# Side-chain requirements at a binding site on MotB

MotB is a component of the stator of the bacterial flagellar motor, and the target here was a MotB sequence from Bacillaceae. The site comprised a helical surface, a neighboring strand and the loops around them. The starting binder was a 75-residue miniprotein.

Target sequence: MEKFIKDKKLEHQLETKMTSEGLLITIKDSIFFDSGKATIRKVDVPLAKEISNLLVINPPRNIIISGHTDNMPIKNSEFQSNWHLSVMRAVNFMGLLIENPKLDAKVFSAKGYGEYKPVASNKTAEGRSKNRRVEVLILPRGAAETNEK

Starting binder: QLHPLTRFLVDKDGIPSYRFKVPDRVIDLTIFLDLGLYVVVWFPLDEDNKDGEGEALPFDDYDEGMALFQELVAQ

The two are predicted to dock like this:
Amino acid sequence: MEKFIKDKKLEHQLETKMTSEGLLITIKDSIFFDSGKATIRKVDVPLAKEISNLLVINPPRNIIISGHTDNMPIKNSEFQSNWHLSVMRAVNFMGLLIENPKLDAKVFSAKGYGEYKPVASNKTAEGRSKNRRVEVLILPRGAAETNEK
Amino acid sequence: QLHPLTRFLVDKDGIPSYRFKVPDRVIDLTIFLDLGLYVVVWFPLDEDNKDGEGEALPFDDYDEGMALFQELVAQ
Repeated sequence: MEKFIKDKKLEHQLETKMTSEGLLITIKDSIFFDSGKATIRKVDVPLAKEISNLLVINPPRNIIISGHTDNMPIKNSEFQSNWHLSVMRAVNFMGLLIENPKLDAKVFSAKGYGEYKPVASNKTAEGRSKNRRVEVLILPRGAAETNEK
Repeated sequence: QLHPLTRFLVDKDGIPSYRFKVPDRVIDLTIFLDLGLYVVVWFPLDEDNKDGEGEALPFDDYDEGMALFQELVAQ
């Protein structure tokens, strides 16, 4: 992963971090999305496909894709809330990853947290830029998504 | 048997979905035919529910996706 980030010169937009919950990949929204859009730009689809190859792990692990926004409201003809925008960004990215035949749809789930899981202050442009992101969480082997409620 | 408020939609890219919408939430079953994927998506609309989140689960089986869709609608 880190070699891929360096080779593509994505150090400012894409990072990885080992956490207690698993391996976390953080992707700035600007890599794939125009403002207020959930569709991945056609020119950026190949990058999503390259990332999908990095998710092929033996044995397979559960993967959670989550979308996040800053606190600027969005309500337009396409999206009714930041929850809607963020979950649809996660869904559209997940859909491209699942096109990889070595990845099983059953290991994936998606979440959209809207603005309610910030990682930086929404009071500055820099903080809002950090909050506008997609996260890929690769769970440890044997970790089940068992919150059945 | 679909709830009476369920609507069938086709978006600008030709992607069909079933949508159940009430004032506080939306539940979709989105059908990616070319991928053989059926994605159940749900999210709140109530801005006072700050603990809310959007969620989605993909299925490779239409009947499994529809079953979750109907279960969520019934809540």

All structures, and the effect of every substitution, came from computational prediction rather than measurement. Each candidate was made from the best design so far and compared with it. Substitutions always refer to the binder.

## 1. F43Y

Binder Phe43, on a strand, rested against target His84. Replacing it with tyrosine left computed binding about the same, and the substitution was not kept. Tyr43 hydrogen-bonded to His84 and also touched target Gln80, but these additions brought no evident benefit.

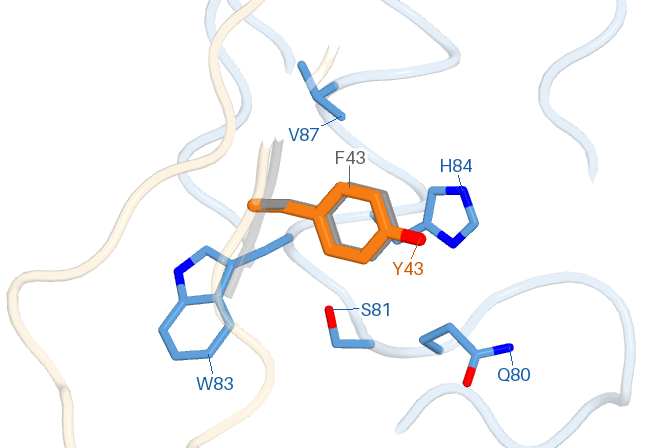
F43Y beside target Gln80, Trp83 and His84, with the old side chain gray, the new one orange and target residues blue. Each close-up shows one of several predicted models, with close polar atoms joined by dashes; the discussion ignores those that don't recur across predictions.

## 2. E47Q

Glu47, in a binder loop, only grazed target Trp83 and Tyr116. The candidate ranked level with the starting design and was set aside. Glutamine remained similarly peripheral, suggesting that the charge here mattered little.

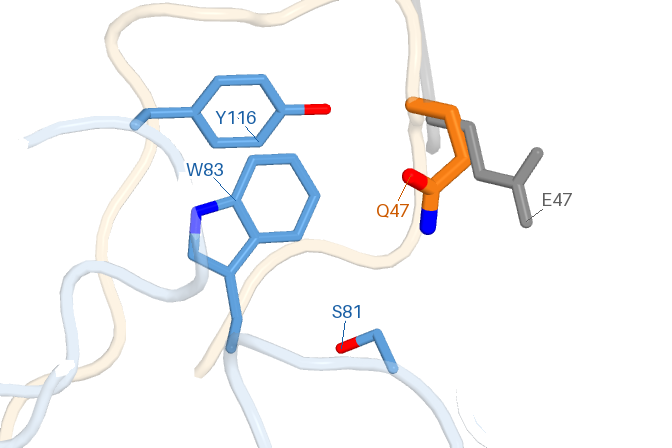
E47Q with target Ser81, Trp83 and Tyr116.

## 3. E53V

Binder loop residue Glu53 formed a salt bridge with target Lys111 and lay against Tyr113. With valine, the modelled interaction got stronger, and this became the best design so far. Val53 gave up the salt bridge but stayed on Tyr113. A compact nonpolar side chain may have suited that aromatic ring better than a carboxylate, which is costly to remove from water.

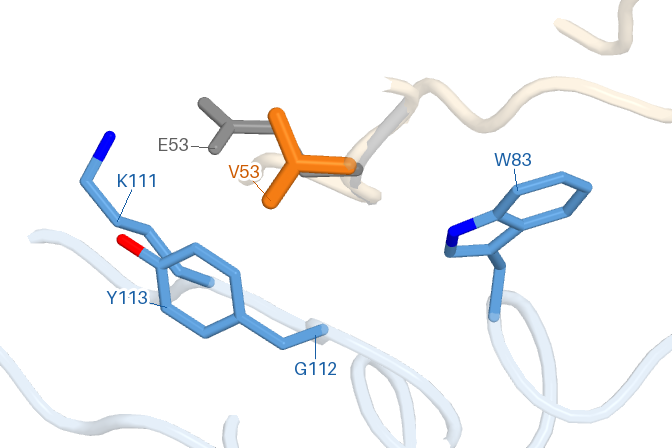
E53V with target Lys111, Gly112 and Tyr113.

## 4. D13N + L37Q + N49Y + G54F

Binder Asp13 and Asn49 lightly brushed target Thr39 and Trp83, respectively. Leu37 contacted target Ile98, and Gly54 made a backbone hydrogen bond with target Gly112. Computed binding fell sharply, and the candidate, which had no reliable placement on the target, was discarded. Crowding by Phe54 or a polar side chain against Ile98 could have contributed, but the effects were not separable.

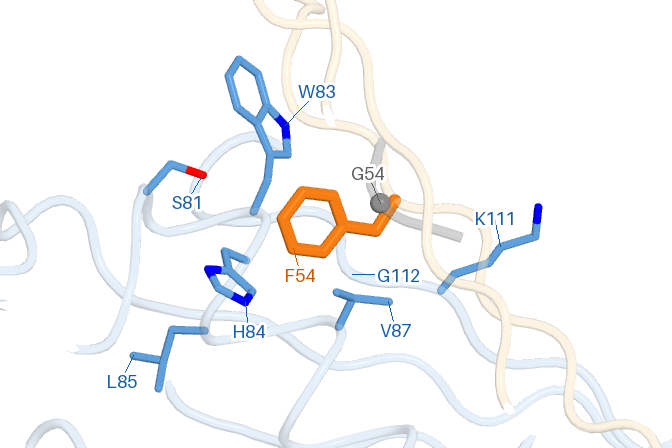
G54F laid onto the earlier design's pose, near target Trp83, Val87 and Gly112.

## 5. G54Y

This substitution affected only Gly54, where the binder's strand paired with target Gly112. The candidate ranked far lower and was dropped. No dependable complex was predicted, probably because an aromatic ring could not fit between the closely paired strands and the target helix. The same crowding may explain the preceding result with phenylalanine.

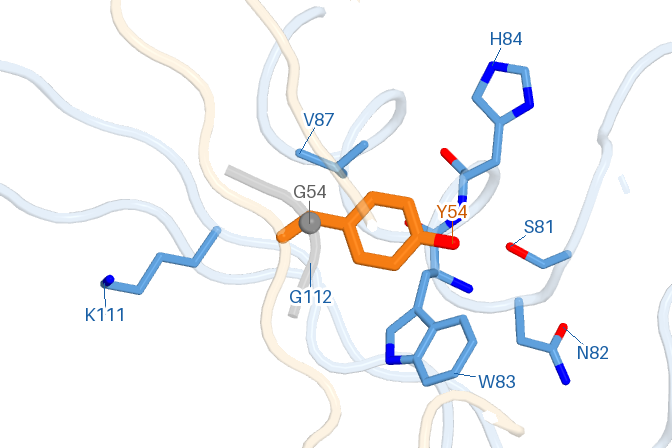
G54Y laid onto the earlier design's pose, near target Trp83, Val87 and Gly112.

## 6. K21D

From a binder strand, Lys21 hydrogen-bonded to target Gln80. Aspartate produced a predicted loss, so lysine stayed. Asp21 hardly reached Gln80, consistent with a side chain too short to preserve the bond. A new contact between binder Leu68 and target Lys149 did not make up the difference.

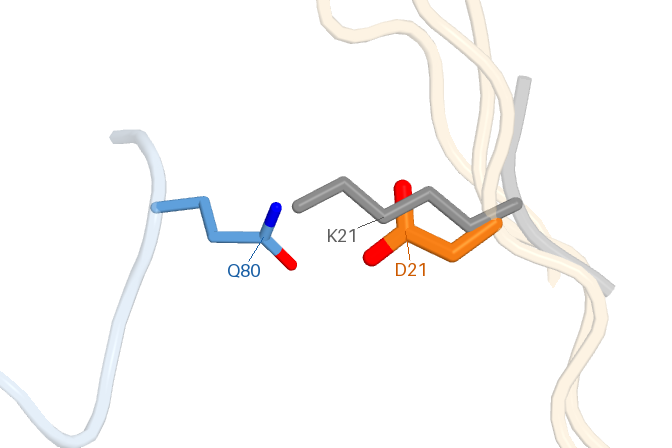
K21D with target Gln80.

## 7. D60A

Binder loop residue Asp60 made only glancing contact with target Lys106. The calculation was indifferent to alanine, which was not retained. Ala60 had no persistent partner on the target, implying that the original carboxylate had contributed little.

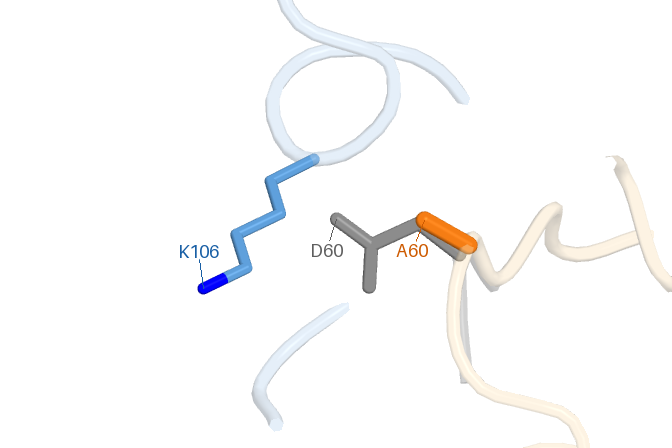
D60A with target Lys106.

## 8. F32V + F43I + P44F + G52W

Binder Phe32, Phe43 and Pro44 lay against target Val91, His84 and Trp83, respectively, while the backbone of Gly52 hydrogen-bonded to Trp83. The combination was strongly disfavored by the calculation and was abandoned. It gave no trustworthy binding geometry. Large rings at 44 and 52 may have crowded Trp83, although the loss of either original phenylalanine could also have mattered.

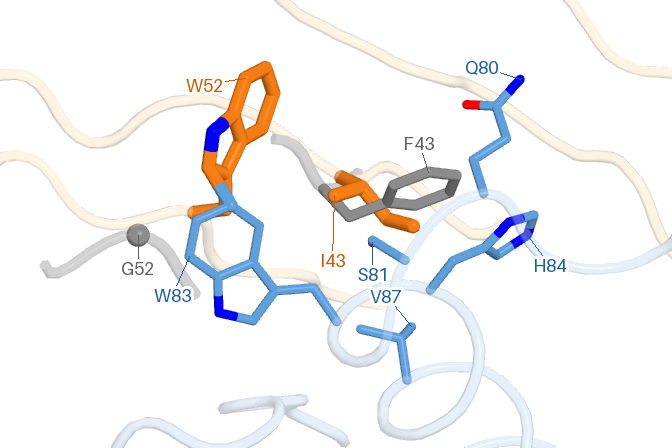
F43I and G52W with target Gln80, Trp83, His84 and Val87.

## 9. V39F + V41G + N49T + P58Y

Binder Val39 contacted target Val91, Val41 covered Val87 and Met88, and Pro58 nestled among Met94, Ile98 and Phe108. Asn49 skimmed target Trp83. The predicted loss was large, and none of these substitutions was carried forward. With no credible docked structure, the cause remained uncertain: the rings may have overfilled the hydrophobic interface, or Gly41 may have left a cavity and loosened its strand.

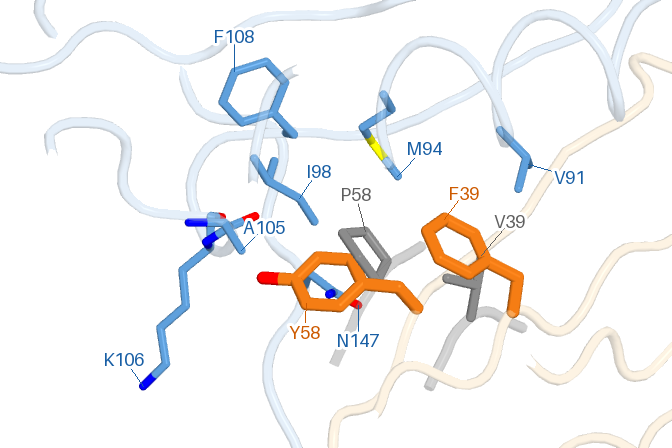
P58Y and V39F with target Val91, Met94, Ile98 and Phe108.

## 10. K12L + L35I + L37V + F43I

Binder Lys12 formed a salt bridge with target Glu78. Leu35 lay on target Gly95 and Glu99, Leu37 on Ile98, and Phe43 on His84. This candidate ranked far lower and was rejected, its position on the target unresolved. Removing a charge pair while reshaping several packing residues plausibly eroded the fit, but no individual substitution could be blamed.

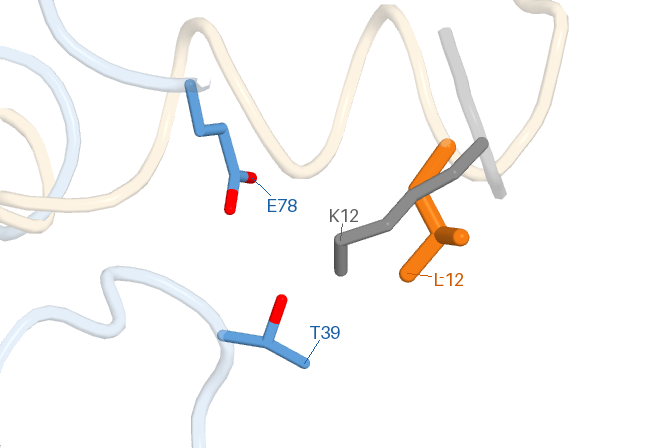
K12L laid onto the earlier design's pose, with target Thr39 and Glu78.

## 11. L35W + L37F + V53H + A56F

Binder Leu35 and Leu37 faced target Gly95, Glu99 and Ile98, and Val53 touched Tyr113. Ala56 paired through its backbone with target Ala110. The modelled interaction got much weaker, so the best design so far stood. No convincing arrangement emerged. Every replacement added bulk, and Phe56 might have obstructed strand pairing, though it was never tested alone.

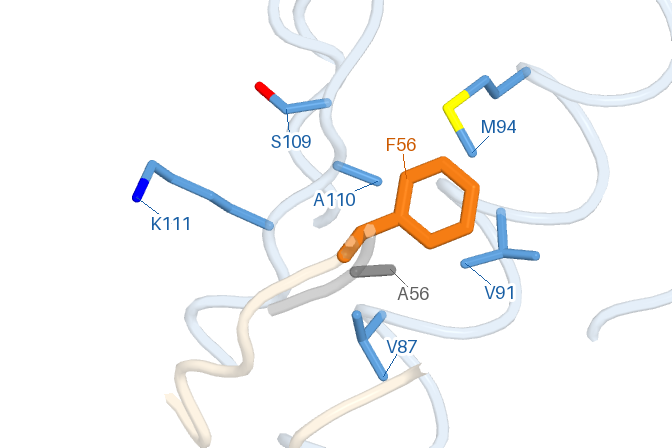
A56F laid onto the earlier design's pose, near target Val87, Val91, Met94 and Ala110.

## 12. R19K + F43W + K50R + L57Y

Binder Arg19 lay at the fringe of target Gln80 and His84, while Phe43, Lys50 and Leu57 contacted His84, Tyr116 and Ser109, respectively. Computed binding went down steeply, and the set was not adopted.

Trp43 kept His84, reached target Val87 and hydrogen-bonded to Gln80. Arg50 and Tyr57 kept their predecessors' partners, whereas Lys19 made no lasting contact. Binder Lys21 lost its bond to Gln80, Val41 its contact with Met88, and Glu55 its salt bridge with Lys111. Tryptophan may have displaced Lys21, but the contacts did not clearly account for so large a loss.

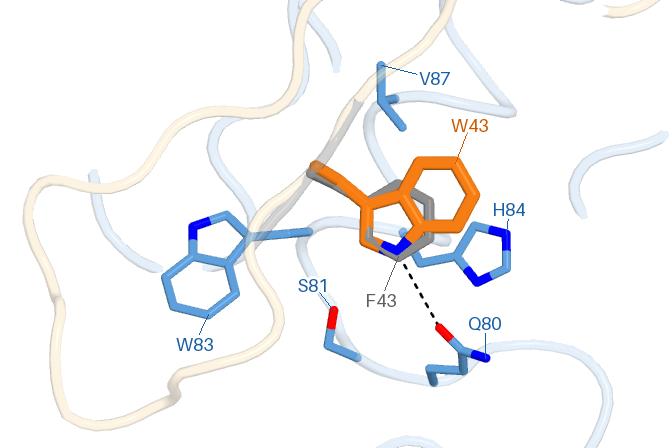
F43W with target Gln80, His84 and Val87.

## 13. L35K

Leu35, in a binder loop, lay against Gly95 and Glu99 of the target helix. Lysine gave a predicted gain and joined Val53 in the best design so far. Lys35 still covered Gly95 and formed a salt bridge with Glu99, while binder Lys12 gained packing against target Glu78. A long chain ending in a positive charge plausibly complemented this acidic edge better than leucine.

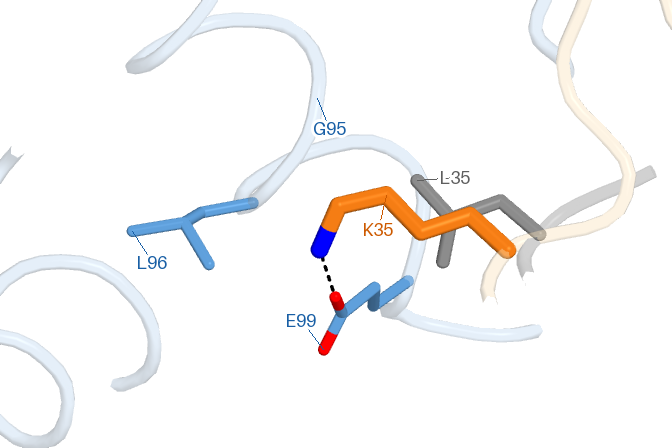
L35K with target Gly95, Leu96 and Glu99.

## 14. F32M + W42E + G54A + D60T

Binder Phe32 contacted target Val91, and Gly54 paired with Gly112. Neither Trp42 nor Asp60 consistently touched the target. The candidate ranked higher, and all four substitutions were carried forward.

Ala54 preserved the backbone bond and added packing against target Trp83, Val87 and Gly112. Met32 only brushed Val91 and Asn92, Thr60 grazed Ala105, and Glu42 stayed clear of the target. The binder's Val41 lost Met88, and Glu55 lost its salt bridge with Lys111. A methyl group at 54 may have filled a space too small for a ring, but its contribution was not isolated.

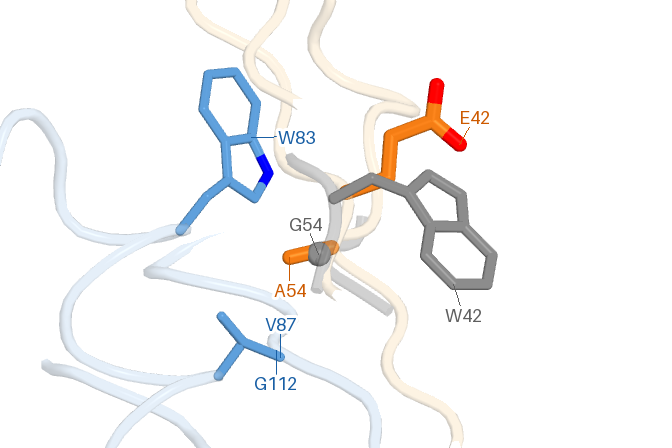
G54A and W42E with target Trp83, Val87 and Gly112.

## 15. N49D

Binder Asn49 sat in a loop at the margin of target Trp83. Aspartate made no appreciable difference to computed binding and was not kept. Its contact was equally faint, so the added charge apparently had little to act on.

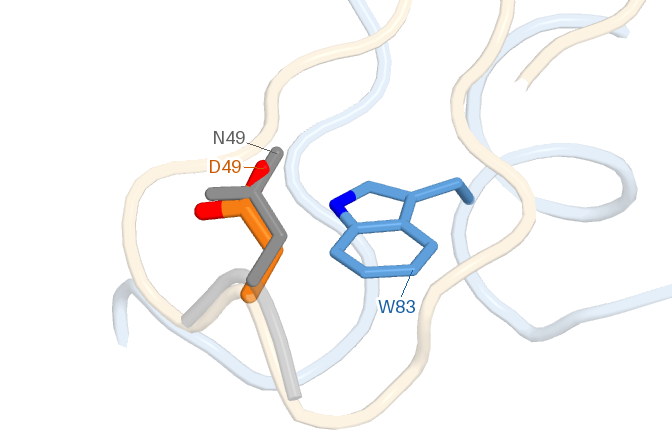
N49D with target Trp83.

## 16. E55Q

Glu55, on the binder's pairing strand, now only skimmed target Val87, Ala110 and Lys111. The ranking was essentially unchanged, and glutamate remained. Gln55 made the same light contacts, presumably because there was no longer a salt bridge to lose.

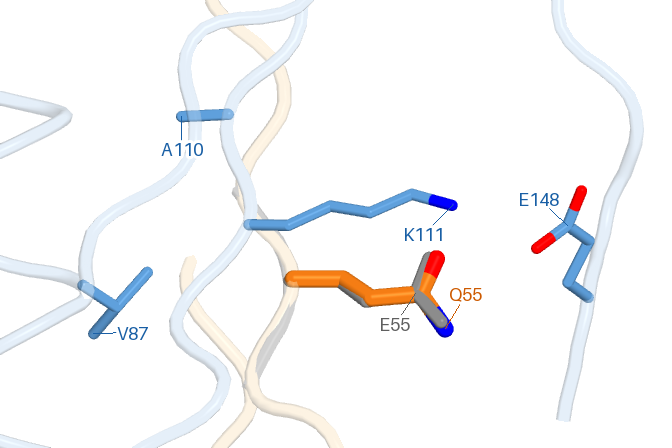
E55Q with target Val87, Ala110 and Lys111.

## 17. K35F

Binder Lys35 covered target Gly95 and paired with Glu99. With phenylalanine the modelled interaction was about as strong, and lysine was retained. Phe35 spread across Gly95, Leu96 and Glu99. Binder Met32 settled onto target Val91, while Asp13 lost a hydrogen bond to Thr39. Broader packing seemed to replace the salt bridge, so a positive charge was not essential here.

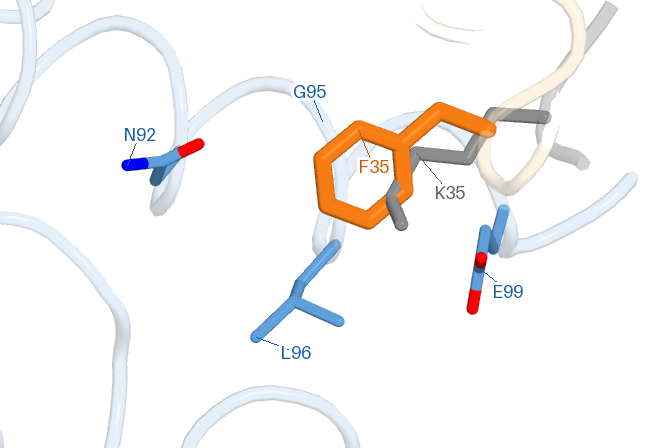
K35F with target Gly95, Leu96 and Glu99.

## 18. E47I

Binder Glu47 still had only marginal contact with target Trp83 and Tyr116. Isoleucine yielded neither a predicted gain nor a loss and was not adopted. The backbone of Ile47 hydrogen-bonded to Tyr116, but, as with glutamine, side-chain identity appeared unimportant.

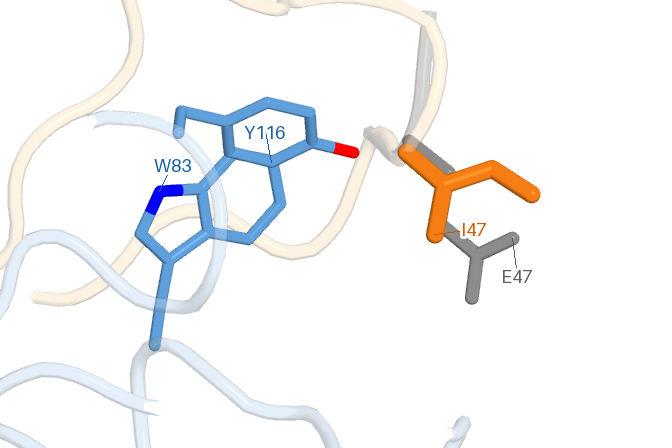
E47I with target Trp83 and Tyr116.

## What the predictions favored

The best design overall was candidate 14, carrying F32M + L35K + W42E + E53V + G54A + D60T. It ranked far higher than the starting binder, and its interface was predicted with confidence.

Final binder: QLHPLTRFLVDKDGIPSYRFKVPDRVIDLTIMLDKGLYVVVEFPLDEDNKDGVAEALPFTDYDEGMALFQELVAQ

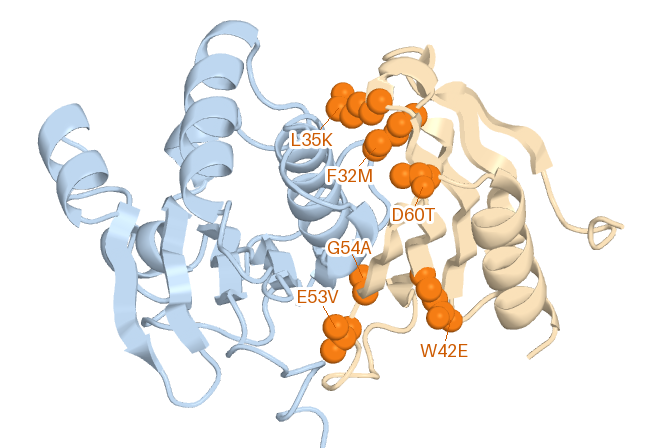
The final complex, with the target pale blue, the binder pale orange and side chains that differ from the start as orange spheres.

The modelled interface centered on backbone pairing of binder Ala54 and Ala56 with target Gly112 and Ala110. Beside it, binder Leu37, Val39, Val41 and Pro58 covered the hydrophobic surface of Val87, Val91, Met94, Ile98 and Phe108. Binder Pro44 and Gly52 flanked target Trp83, and Phe43 met His84. These supporting residues were mostly varied in groups, so their individual requirements remained uncertain.

The predictions favored a small residue at binder position 54, valine over glutamate at 53 against target Tyr113, and phenylalanine or tyrosine at 43. At the rim, they favored lysine at 21 to reach target Gln80, and either lysine or phenylalanine at 35 over Gly95 and Glu99. Binder Lys12 also paired with target Glu78, while positions 47, 49, 55 and 60 tolerated the single substitutions tried. The changes to avoid, on these predictions, were an aromatic ring at 54, aspartate at 21, and combinations that added bulk to the hydrophobic contact surface or pared it back.